# Computational design of a helical minibinder against a histidine phosphatase

## The target and its binding site

The target was a histidine phosphatase family protein from Sphingomonadales, a member of an enzyme family named for its catalytic histidine. Its sequence, which may represent one domain of the protein, was: MKRLALLRHAKSDWDAGASSDFDRPICDEGRTAAQAMGRYIKHSCGEYRHALVSPARRCCETFDAVCCEFDEAPEKVLEDRIYLASAGTLLELVQAQDDGFDELLLVGHNPGLTFLALDLIRLDDNVSDRERIAAKFPTAGFVQLECDVSHWSDVCSSGCDLKLRRYPIEELS

The binder was a small helical protein, and its starting sequence was: SEDAREAAENLVDLVKRGRPEKARSYFREASMYLPPEARRVFEKIVRDSLKGEKMSEEDKKASRKAIRL

Structure prediction before any mutation:
């Protein structure tokens, strides 16, 4: 059993004067949402020990805000290929992971995260939640998939169950 | 919409980093992802940004090619 979690970066600060998209930080509202998501993950899913994180500033800051709620920071790997990646590239990265661990947190960008989730979730599973993901995967949104495989290389289209979907508003209410 | 703005800024960044194939793939995926009204806003922002003075003519040419897909 492999567990793949997808986390979209938190809300960006468009007024911070960033010199590029890559360097754009998250805003205070976004940081608060990410911290709330970190508390949800800790108490509902357990803390992730391994993470692939886009090197974009907003993804790194989101990861830090989420993981400041954990007892121990996960092992973070900054992976350049995640920055604005297609779903196909994201799947390749997941499939290349070490089988020595069974849980992975991926922090990245849309639309690649949305399309990856929709590709991996079994077609007959959670039709309502799949449609909600297709309609919107918001900033600081979190999706956990369970894939009934022994190797990351065997993670494939329609091969996973959607176990959890949690959006920031649900955490803050 | 904020998703349209973010997608447009993301695309322009890929062009500025000299990644025209990735920019083309991103444009196609963002166009499929965004609802129709947001897609129109996205395309307008991208088109307007590509008229800017901050990119080389090669980058502008590559970006225009990417948009036409």
């Amino acid at each position: 059993m492999k567990r793949l979690a997808l986390l979209r970066h938190a809300k960006s600060d468009w007024d911070a004067g960033a010199s590029s998209d890559f360097d754009r930080p998250i805003c205070d509202e976004g940081r608060t949402a990410a911290q709330a998501m970190g508390r949800y993950i800790k108490h509902s899913c357990g803390e992730y020990r391994h993470a692939l994180v886009s090197p974009a500033r907003r993804c790194c800051e989101t990861f830090d805000a989420v993981c400041c709620e954990f007892d121990e920071a996960p092992e973070k790997v900054l992976e350049d290929r995640i920055y604005l990646a297609s779903a196909g590239t994201l799947l390749e990265l997941v499939q290349a992971q070490d089988d020595g661990f069974d849980e992975l947190l991926l922090v990245g960008h849309n639309p690649g995260l949305t399309f990856l989730a929709l590709d991996l979730i079994r077609l007959d599973d959670n039709v309502s939640d799949r449609e909600r993901i297709a309609a919107k995967f918001p900033t600081a949104g979190f999706v956990q998939l369970e894939c009934d495989v022994s190797h990351w290389s065997d993670v494939c289209s329609s091969g996973c169950d959607l176990k959890l979907r949690r959006y920031p508003i649900e955490e803050l209410s | 919409s904020e998703d349209a703005r973010e997608a447009a800024e993301n695309l322009v960044d890929l062009v500025k980093r000299g990644r025209p194939e990735k920019a083309r793939s991103y444009f196609r995926e963002a166009s499929m992802y965004l609802p129709p009204e947001a897609r129109r806003v996205f395309e307008k922002i991208v088109r307007d940004s590509l008229k800017g003075e901050k990119m080389s003519e090669e980058d502008k040419k590559a970006s225009r090619k990417a948009i036409r897909l």

All structures and binding outcomes described here were computed; none was measured in the laboratory.

The site on the target combined several kinds of surface. R8, H9 and R58 formed a polar, largely basic region, with the acidic D21 elsewhere in the site. W14, L84, P111 and F115 offered nonpolar surface, and the loop from Y83 to S86 exposed backbone groups open to hydrogen bonding. The binder addressed this site with its first two helices. Each mutant below was compared with the parent sequence, meaning the best design up to that point, and replaced it only when predicted to bind better.

## Helices 1 and 2 across the site

The first mutant combined R5I and N10Y, both in helix 1 of the binder. In the parent sequence, R5 packed on the target's W14, while N10 hydrogen-bonded to R58 and packed on L84. Toward the target, the mutant was predicted to be the weaker binder, so the parent sequence was retained. I5 still packed on W14 and Y10 on L84, but the hydrogen bond to R58 was gone and the modelled pose shifted, with binder residue D13 losing its contacts with D21 and its hydrogen bond to Y83. The bulk of tyrosine may have forced this shift, although the two mutations were not separated.

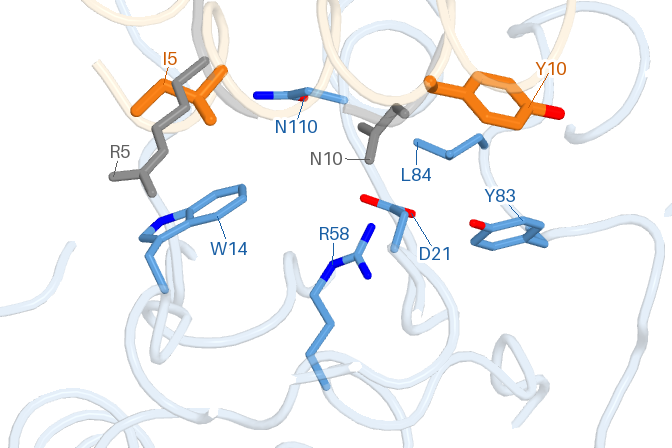
Close-up of R5I and N10Y, with the old side chains in gray, the new ones in orange and the target's residues, including W14, R58 and L84, in blue. Dashes in these pictures mark polar contacts in a single prediction; the text goes by what most predictions agree on, which may be fewer bonds.

The next mutant carried E29K and A30P in helix 2. E29 had packed on the target's S86 and F115, and A30 lay close to P111 with little real contact. It seemed from the prediction that this pair, placed in the parent sequence, was highly unfavorable to binding, and it was not carried forward. The model no longer placed the binder reliably, so no new contacts could be read. Proline is poorly tolerated within helices, which may have contributed, but the share of E29K remained unknown.

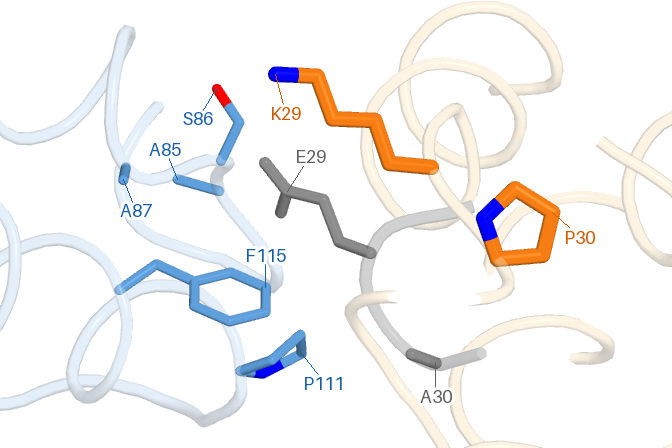
Close-up of E29K and A30P, laid onto the earlier design's pose, near the target's S86, P111 and F115.

E6F, D13G and Y33Q were then introduced together. E6 had formed salt bridges with the target's R8 and R58, hydrogen-bonded to H9 and packed on W14. D13 had hydrogen-bonded to Y83 and packed on it, while lying close to the like-charged D21. Y33 had hydrogen-bonded to N110 and packed on P111 and T114. What these mutations did to predicted binding was weaken it severely, and the parent sequence stood. No dependable pose remained. Phenylalanine cannot replace the negative charge of E6 beside two arginines, a plausible cause of the loss, though any of the three mutations may have contributed.

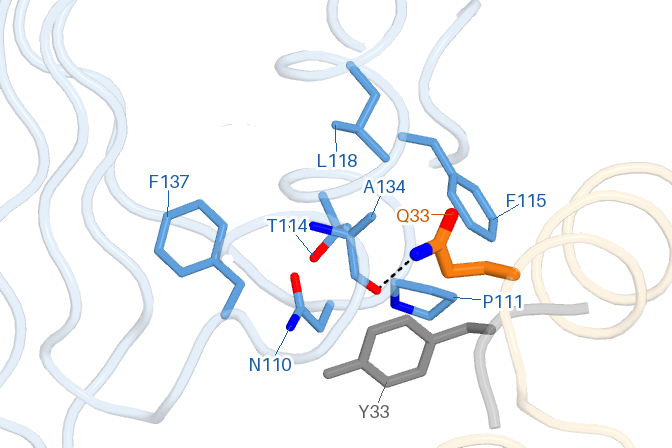
Close-up of Y33Q, with the target's N110, P111, T114 and F115 among the residues drawn.

Another mutant joined D3G, R17N and K22R. D3 had formed a salt bridge with the target's R8, R17 had packed on Y83, and K22 had hydrogen-bonded to the backbone of Y83. Predicted binding after these mutations was on par with that of the parent sequence, which was kept. G3 and N17 made no lasting contact, whereas R22 hydrogen-bonded to the backbone of D80 and Y83 and formed a salt bridge with D80. The binder's R19 also paired with D80. This new charge pairing may have offset the lost one at R8.

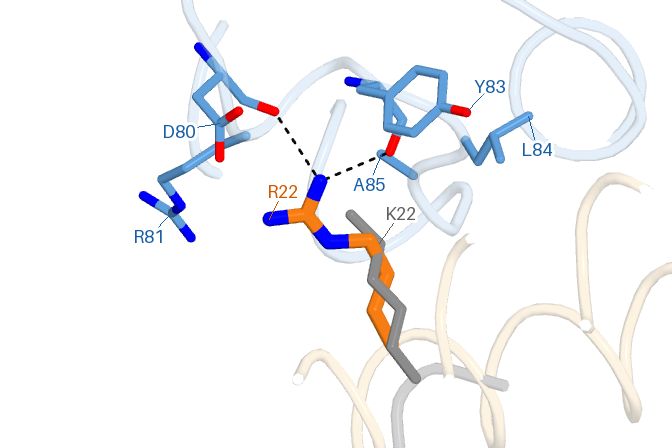
Close-up of K22R, with the target's D80, Y83 and neighboring residues drawn.

## Helix 1 beside W14

E9A was tested alone. E9, in helix 1, had packed on the target's W14 without any recorded polar partner. With this mutation, the binder was predicted to bind the target more tightly, and E9A entered the parent sequence. A9 still packed on W14. Removing a charge that had no partner beside an aromatic ring probably lowered the cost of burying this part of the helix.

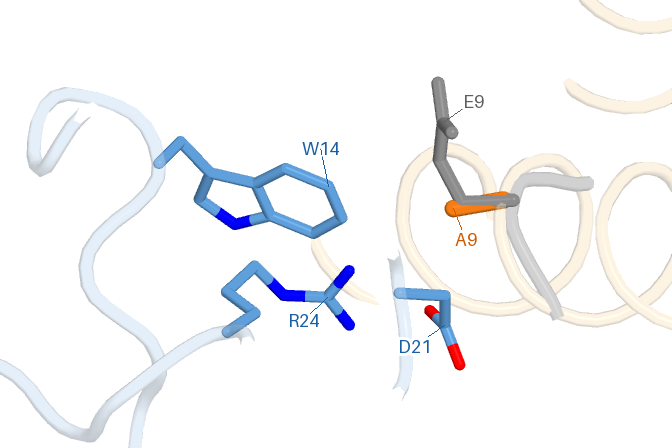
Close-up of E9A, with the target's W14, D21 and R24 drawn.

The following mutant paired A9E with E43R. A9 packed on W14, and E43, in helix 3, had no steady contact with the target. With the parent sequence as the baseline, these mutations lowered predicted affinity for the target, and alanine stayed at position 9. E9 again packed on W14, R43 remained without a steady contact, and the binder's E2 gained packing on K11. The result agreed with the preference for an uncharged residue at position 9, although an indirect effect of E43R could not be excluded.

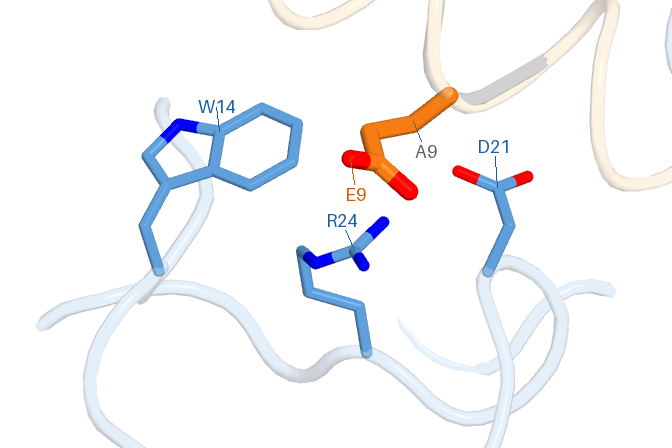
Close-up of A9E, with the target's W14, D21 and R24 drawn.

## The nonpolar surface of L84, P111 and F115

N10H and Y26G were combined next. N10 hydrogen-bonded to the target's R58 and packed on L84; Y26, in helix 2, packed on L84 and P111. Built from the parent sequence, this mutant was predicted to be much the weaker binder toward the target, and it was set aside. H10 kept the packing on L84 but not the hydrogen bond to R58, and G26 had no steady contact. Glycine has no side chain with which to cover L84 and P111, which probably accounted for part of the loss.

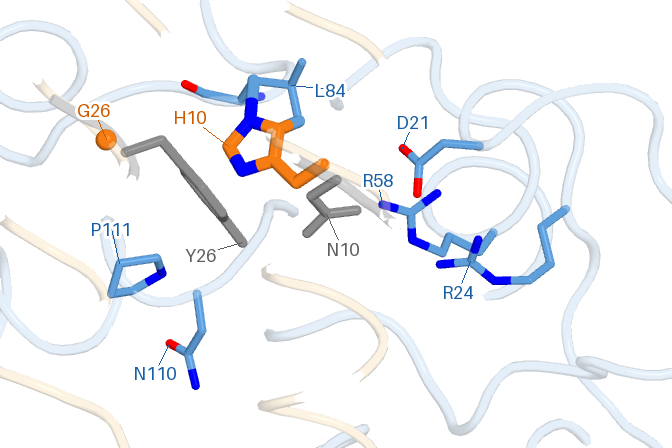
Close-up of N10H and Y26G, with the target's R58, L84 and P111 among the residues drawn.

R5M and E29Q formed the next mutant. R5 packed on the target's W14, and E29 on S86 and F115. It seemed from the prediction that the pair, when placed in the parent sequence, was inconsequential for binding, and the parent was unchanged. M5 and Q29 preserved the packing of the residues they replaced, although the binder's E2 lost a hydrogen bond to W14. The preserved packing suggested that neither original charge was essential, unless opposing effects cancelled.

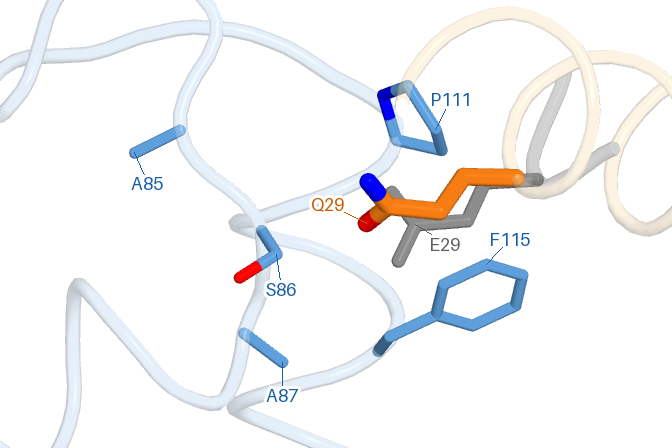
Close-up of E29Q, with the target's S86, P111 and F115 among the residues drawn.

D3Q, A9V and L14V altered three positions of helix 1. D3 formed a salt bridge with the target's R8, A9 packed on W14, and L14 packed on L84. What these mutations did to predicted binding was weaken it strongly, and none was kept. Q3 made no steady contact, V9 packed on W14 and D21, and V14 still packed on L84. Elsewhere, the binder's Y33 lost its contacts with N110. The loss of charge opposite R8 may have contributed, but the mutant did not show which change mattered most.

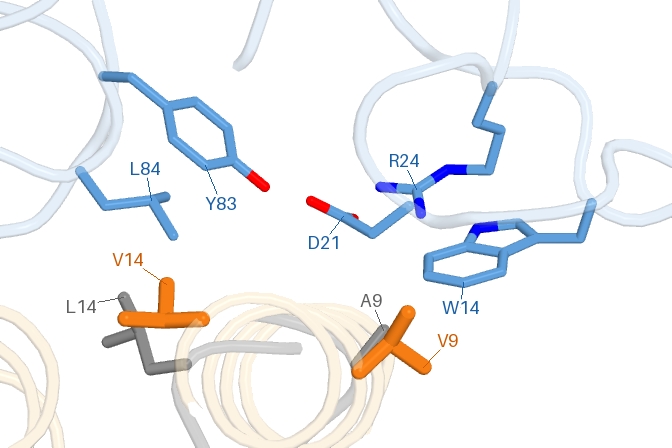
Close-up of A9V and L14V, with the target's W14, D21 and L84 among the residues drawn.

D3Y examined the first of these positions alone, where D3 had its salt bridge with the target's R8. Predicted binding after this mutation was worse than that of the parent sequence, so aspartate was retained. Y3 came only marginally near R8, N110 and P111. The binder's E6 lost its salt bridge with R58, and Y33 again lost its contacts with N110. Tyrosine carries no negative charge to pair with R8, and its bulk may have disturbed these neighbors.

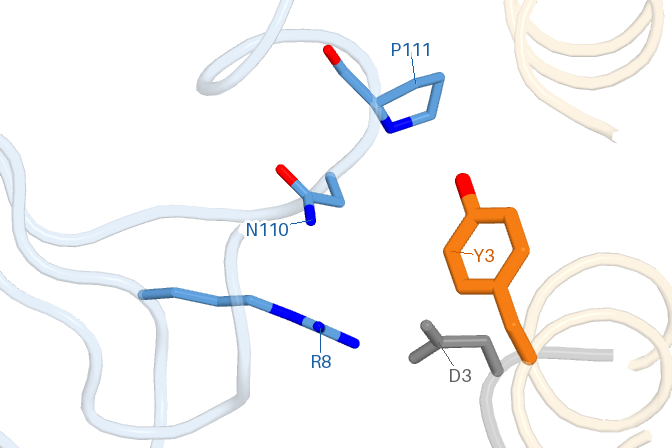
Close-up of D3Y, with the target's R8, N110 and P111 drawn.

N10K was also tested alone, replacing the asparagine that hydrogen-bonded to the target's R58 and packed on L84. With this mutation, the binder was predicted to bind the target far less tightly, and N10 remained. The pose was too uncertain to define new contacts. A positively charged lysine near the positively charged R58 would be expected to be repelled, which offers a likely reason.

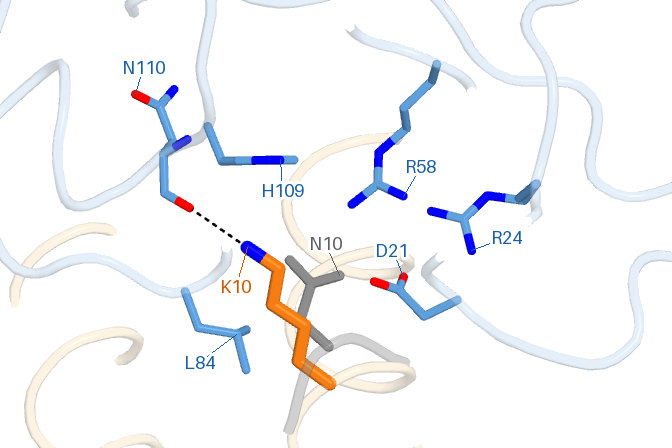
Close-up of N10K, with the target's D21, R58 and L84 among the residues drawn.

R5F, Y26E and E29Y were then combined. R5 packed on the target's W14, Y26 on L84 and P111, and E29 on S86 and F115. With the parent sequence as the baseline, these mutations greatly lowered predicted affinity for the target, and they were discarded. Again the model gave no trustworthy placement. Glutamate at position 26 would set a charge against nonpolar surface, a plausible contributor, but the effects of the three mutations were not separated.

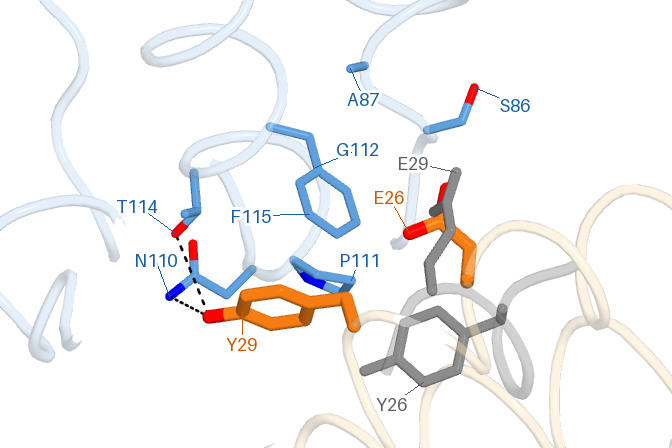
Close-up of Y26E and E29Y, with the target's S86, P111 and F115 among the residues drawn.

## Outer positions and the A85 loop

R19E, R28E and S63V changed a loop, helix 2 and helix 4, respectively. None of the original residues had a steady contact with the target. Toward the target, the mutant built from the parent sequence was predicted to be the stronger binder, and all three mutations were carried forward. The new residues made no steady contact either, so the interface did not explain the gain.

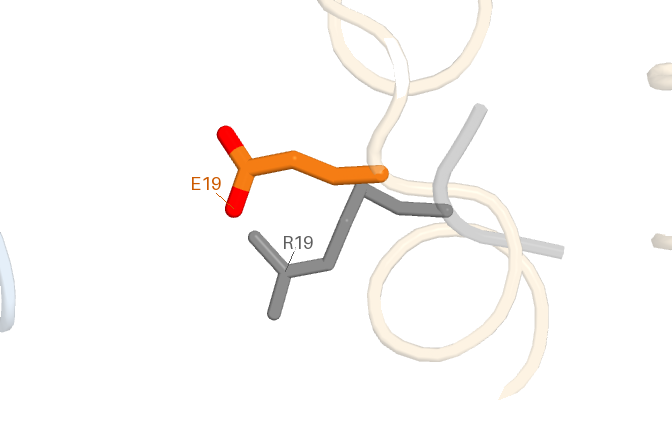
Close-up of R19E, where no target residue lies close enough to be drawn.

E29R and Y33R were placed together in helix 2. E29 packed on the target's S86 and F115; Y33 hydrogen-bonded to N110 and packed on P111, T114 and F115. It seemed from the prediction that the pair, when placed in the parent sequence, was neither favorable nor unfavorable to binding, and the parent was retained. R29 kept its packing and hydrogen-bonded to the backbone of A85. R33 packed on P111, F115 and A134 and hydrogen-bonded to the backbone of A134. These new contacts may have compensated for those lost with the tyrosine.

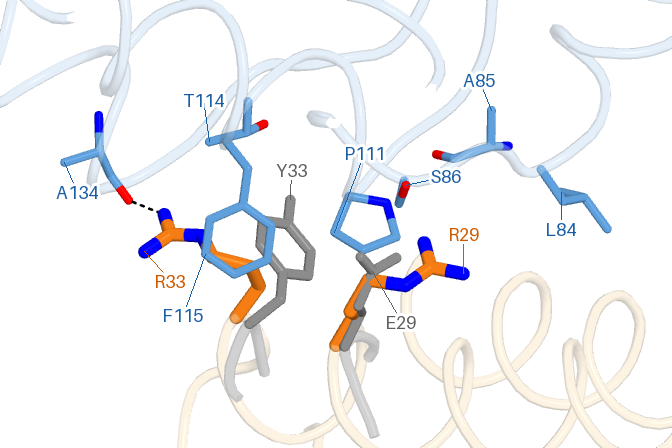
Close-up of E29R and Y33R, with the target's A85, P111, F115 and A134 among the residues drawn.

N10S was combined with E29R. N10 hydrogen-bonded to the target's R58 and packed on L84, and E29 packed on S86 and F115. What these mutations did to predicted binding was strengthen it, and both were accepted. S10 hydrogen-bonded to D21 while still packing on L84. R29 hydrogen-bonded to the backbone of L84 and A85 and packed on S86, and the binder's A9 now also packed on D21. The added polar contacts probably helped, but the gain could not be assigned to either mutation.

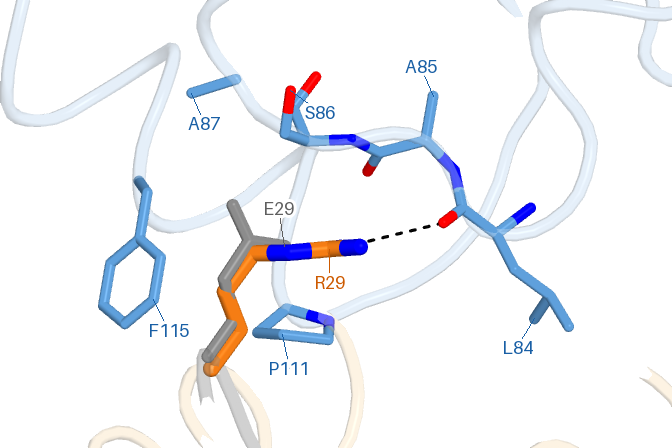
Close-up of E29R, with the target's L84, A85 and S86 among the residues drawn.

This last mutant was the best design overall, and it was predicted to bind far better than the starting sequence. It carried E9A, N10S, R19E, R28E, E29R and S63V, and its sequence was: SEDAREAAASLVDLVKRGEPEKARSYFERASMYLPPEARRVFEKIVRDSLKGEKMSEEDKKAVRKAIRL

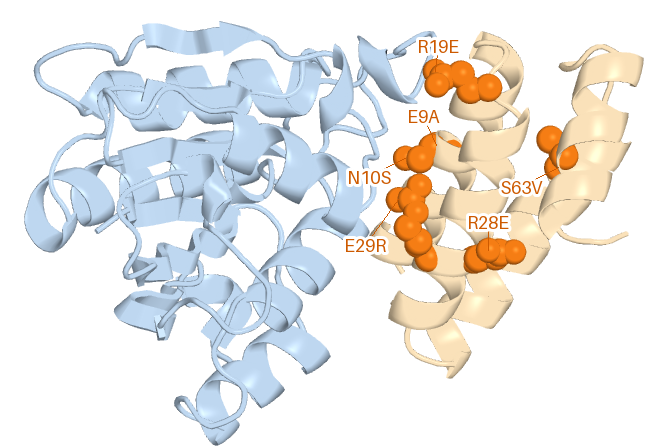
The whole final complex, with the target in pale blue, the binder in pale orange and the side chains that differ from the start as orange spheres.

## What this target wants from a binder

The predictions favored a first helix with acidic residues facing the target's basic region. D3 paired with R8, and tyrosine in its place was unfavorable by itself; glycine was tolerated only alongside other changes that brought new contacts. E6 paired with R8 and R58, and its replacement was tested only within a strongly unfavorable combination. Beside W14, position 9 favored small, uncharged alanine over glutamate. Position 5 was less clear: methionine was tolerated in combination, so arginine's charge did not appear essential there.

Position 10 favored a small polar residue that could pack on L84. Serine appeared in the best design, whereas lysine alone was highly unfavorable, and tyrosine and histidine occurred only in weaker combinations. L14 and Y26 supplied nonpolar contact with L84, and Y26 also covered P111. Combinations that shortened L14, or replaced Y26 with glycine or glutamate, were strongly unfavorable, so retaining both is the cautious choice.

In helix 2, position 29 suited a side chain able to reach the backbone of L84 and A85, as arginine did, although its separate benefit was unproven. Y33 served N110, P111 and T114 well, yet arginine was tolerated there together with E29R. Overall, the predictions advise against positive charge at position 10, a lone charge beside W14, and proline within helix 2, the last with the doubt that it was tested only alongside E29K. The gain from the outer mutations was a reminder that residues beyond the interface can matter for reasons the contacts do not reveal.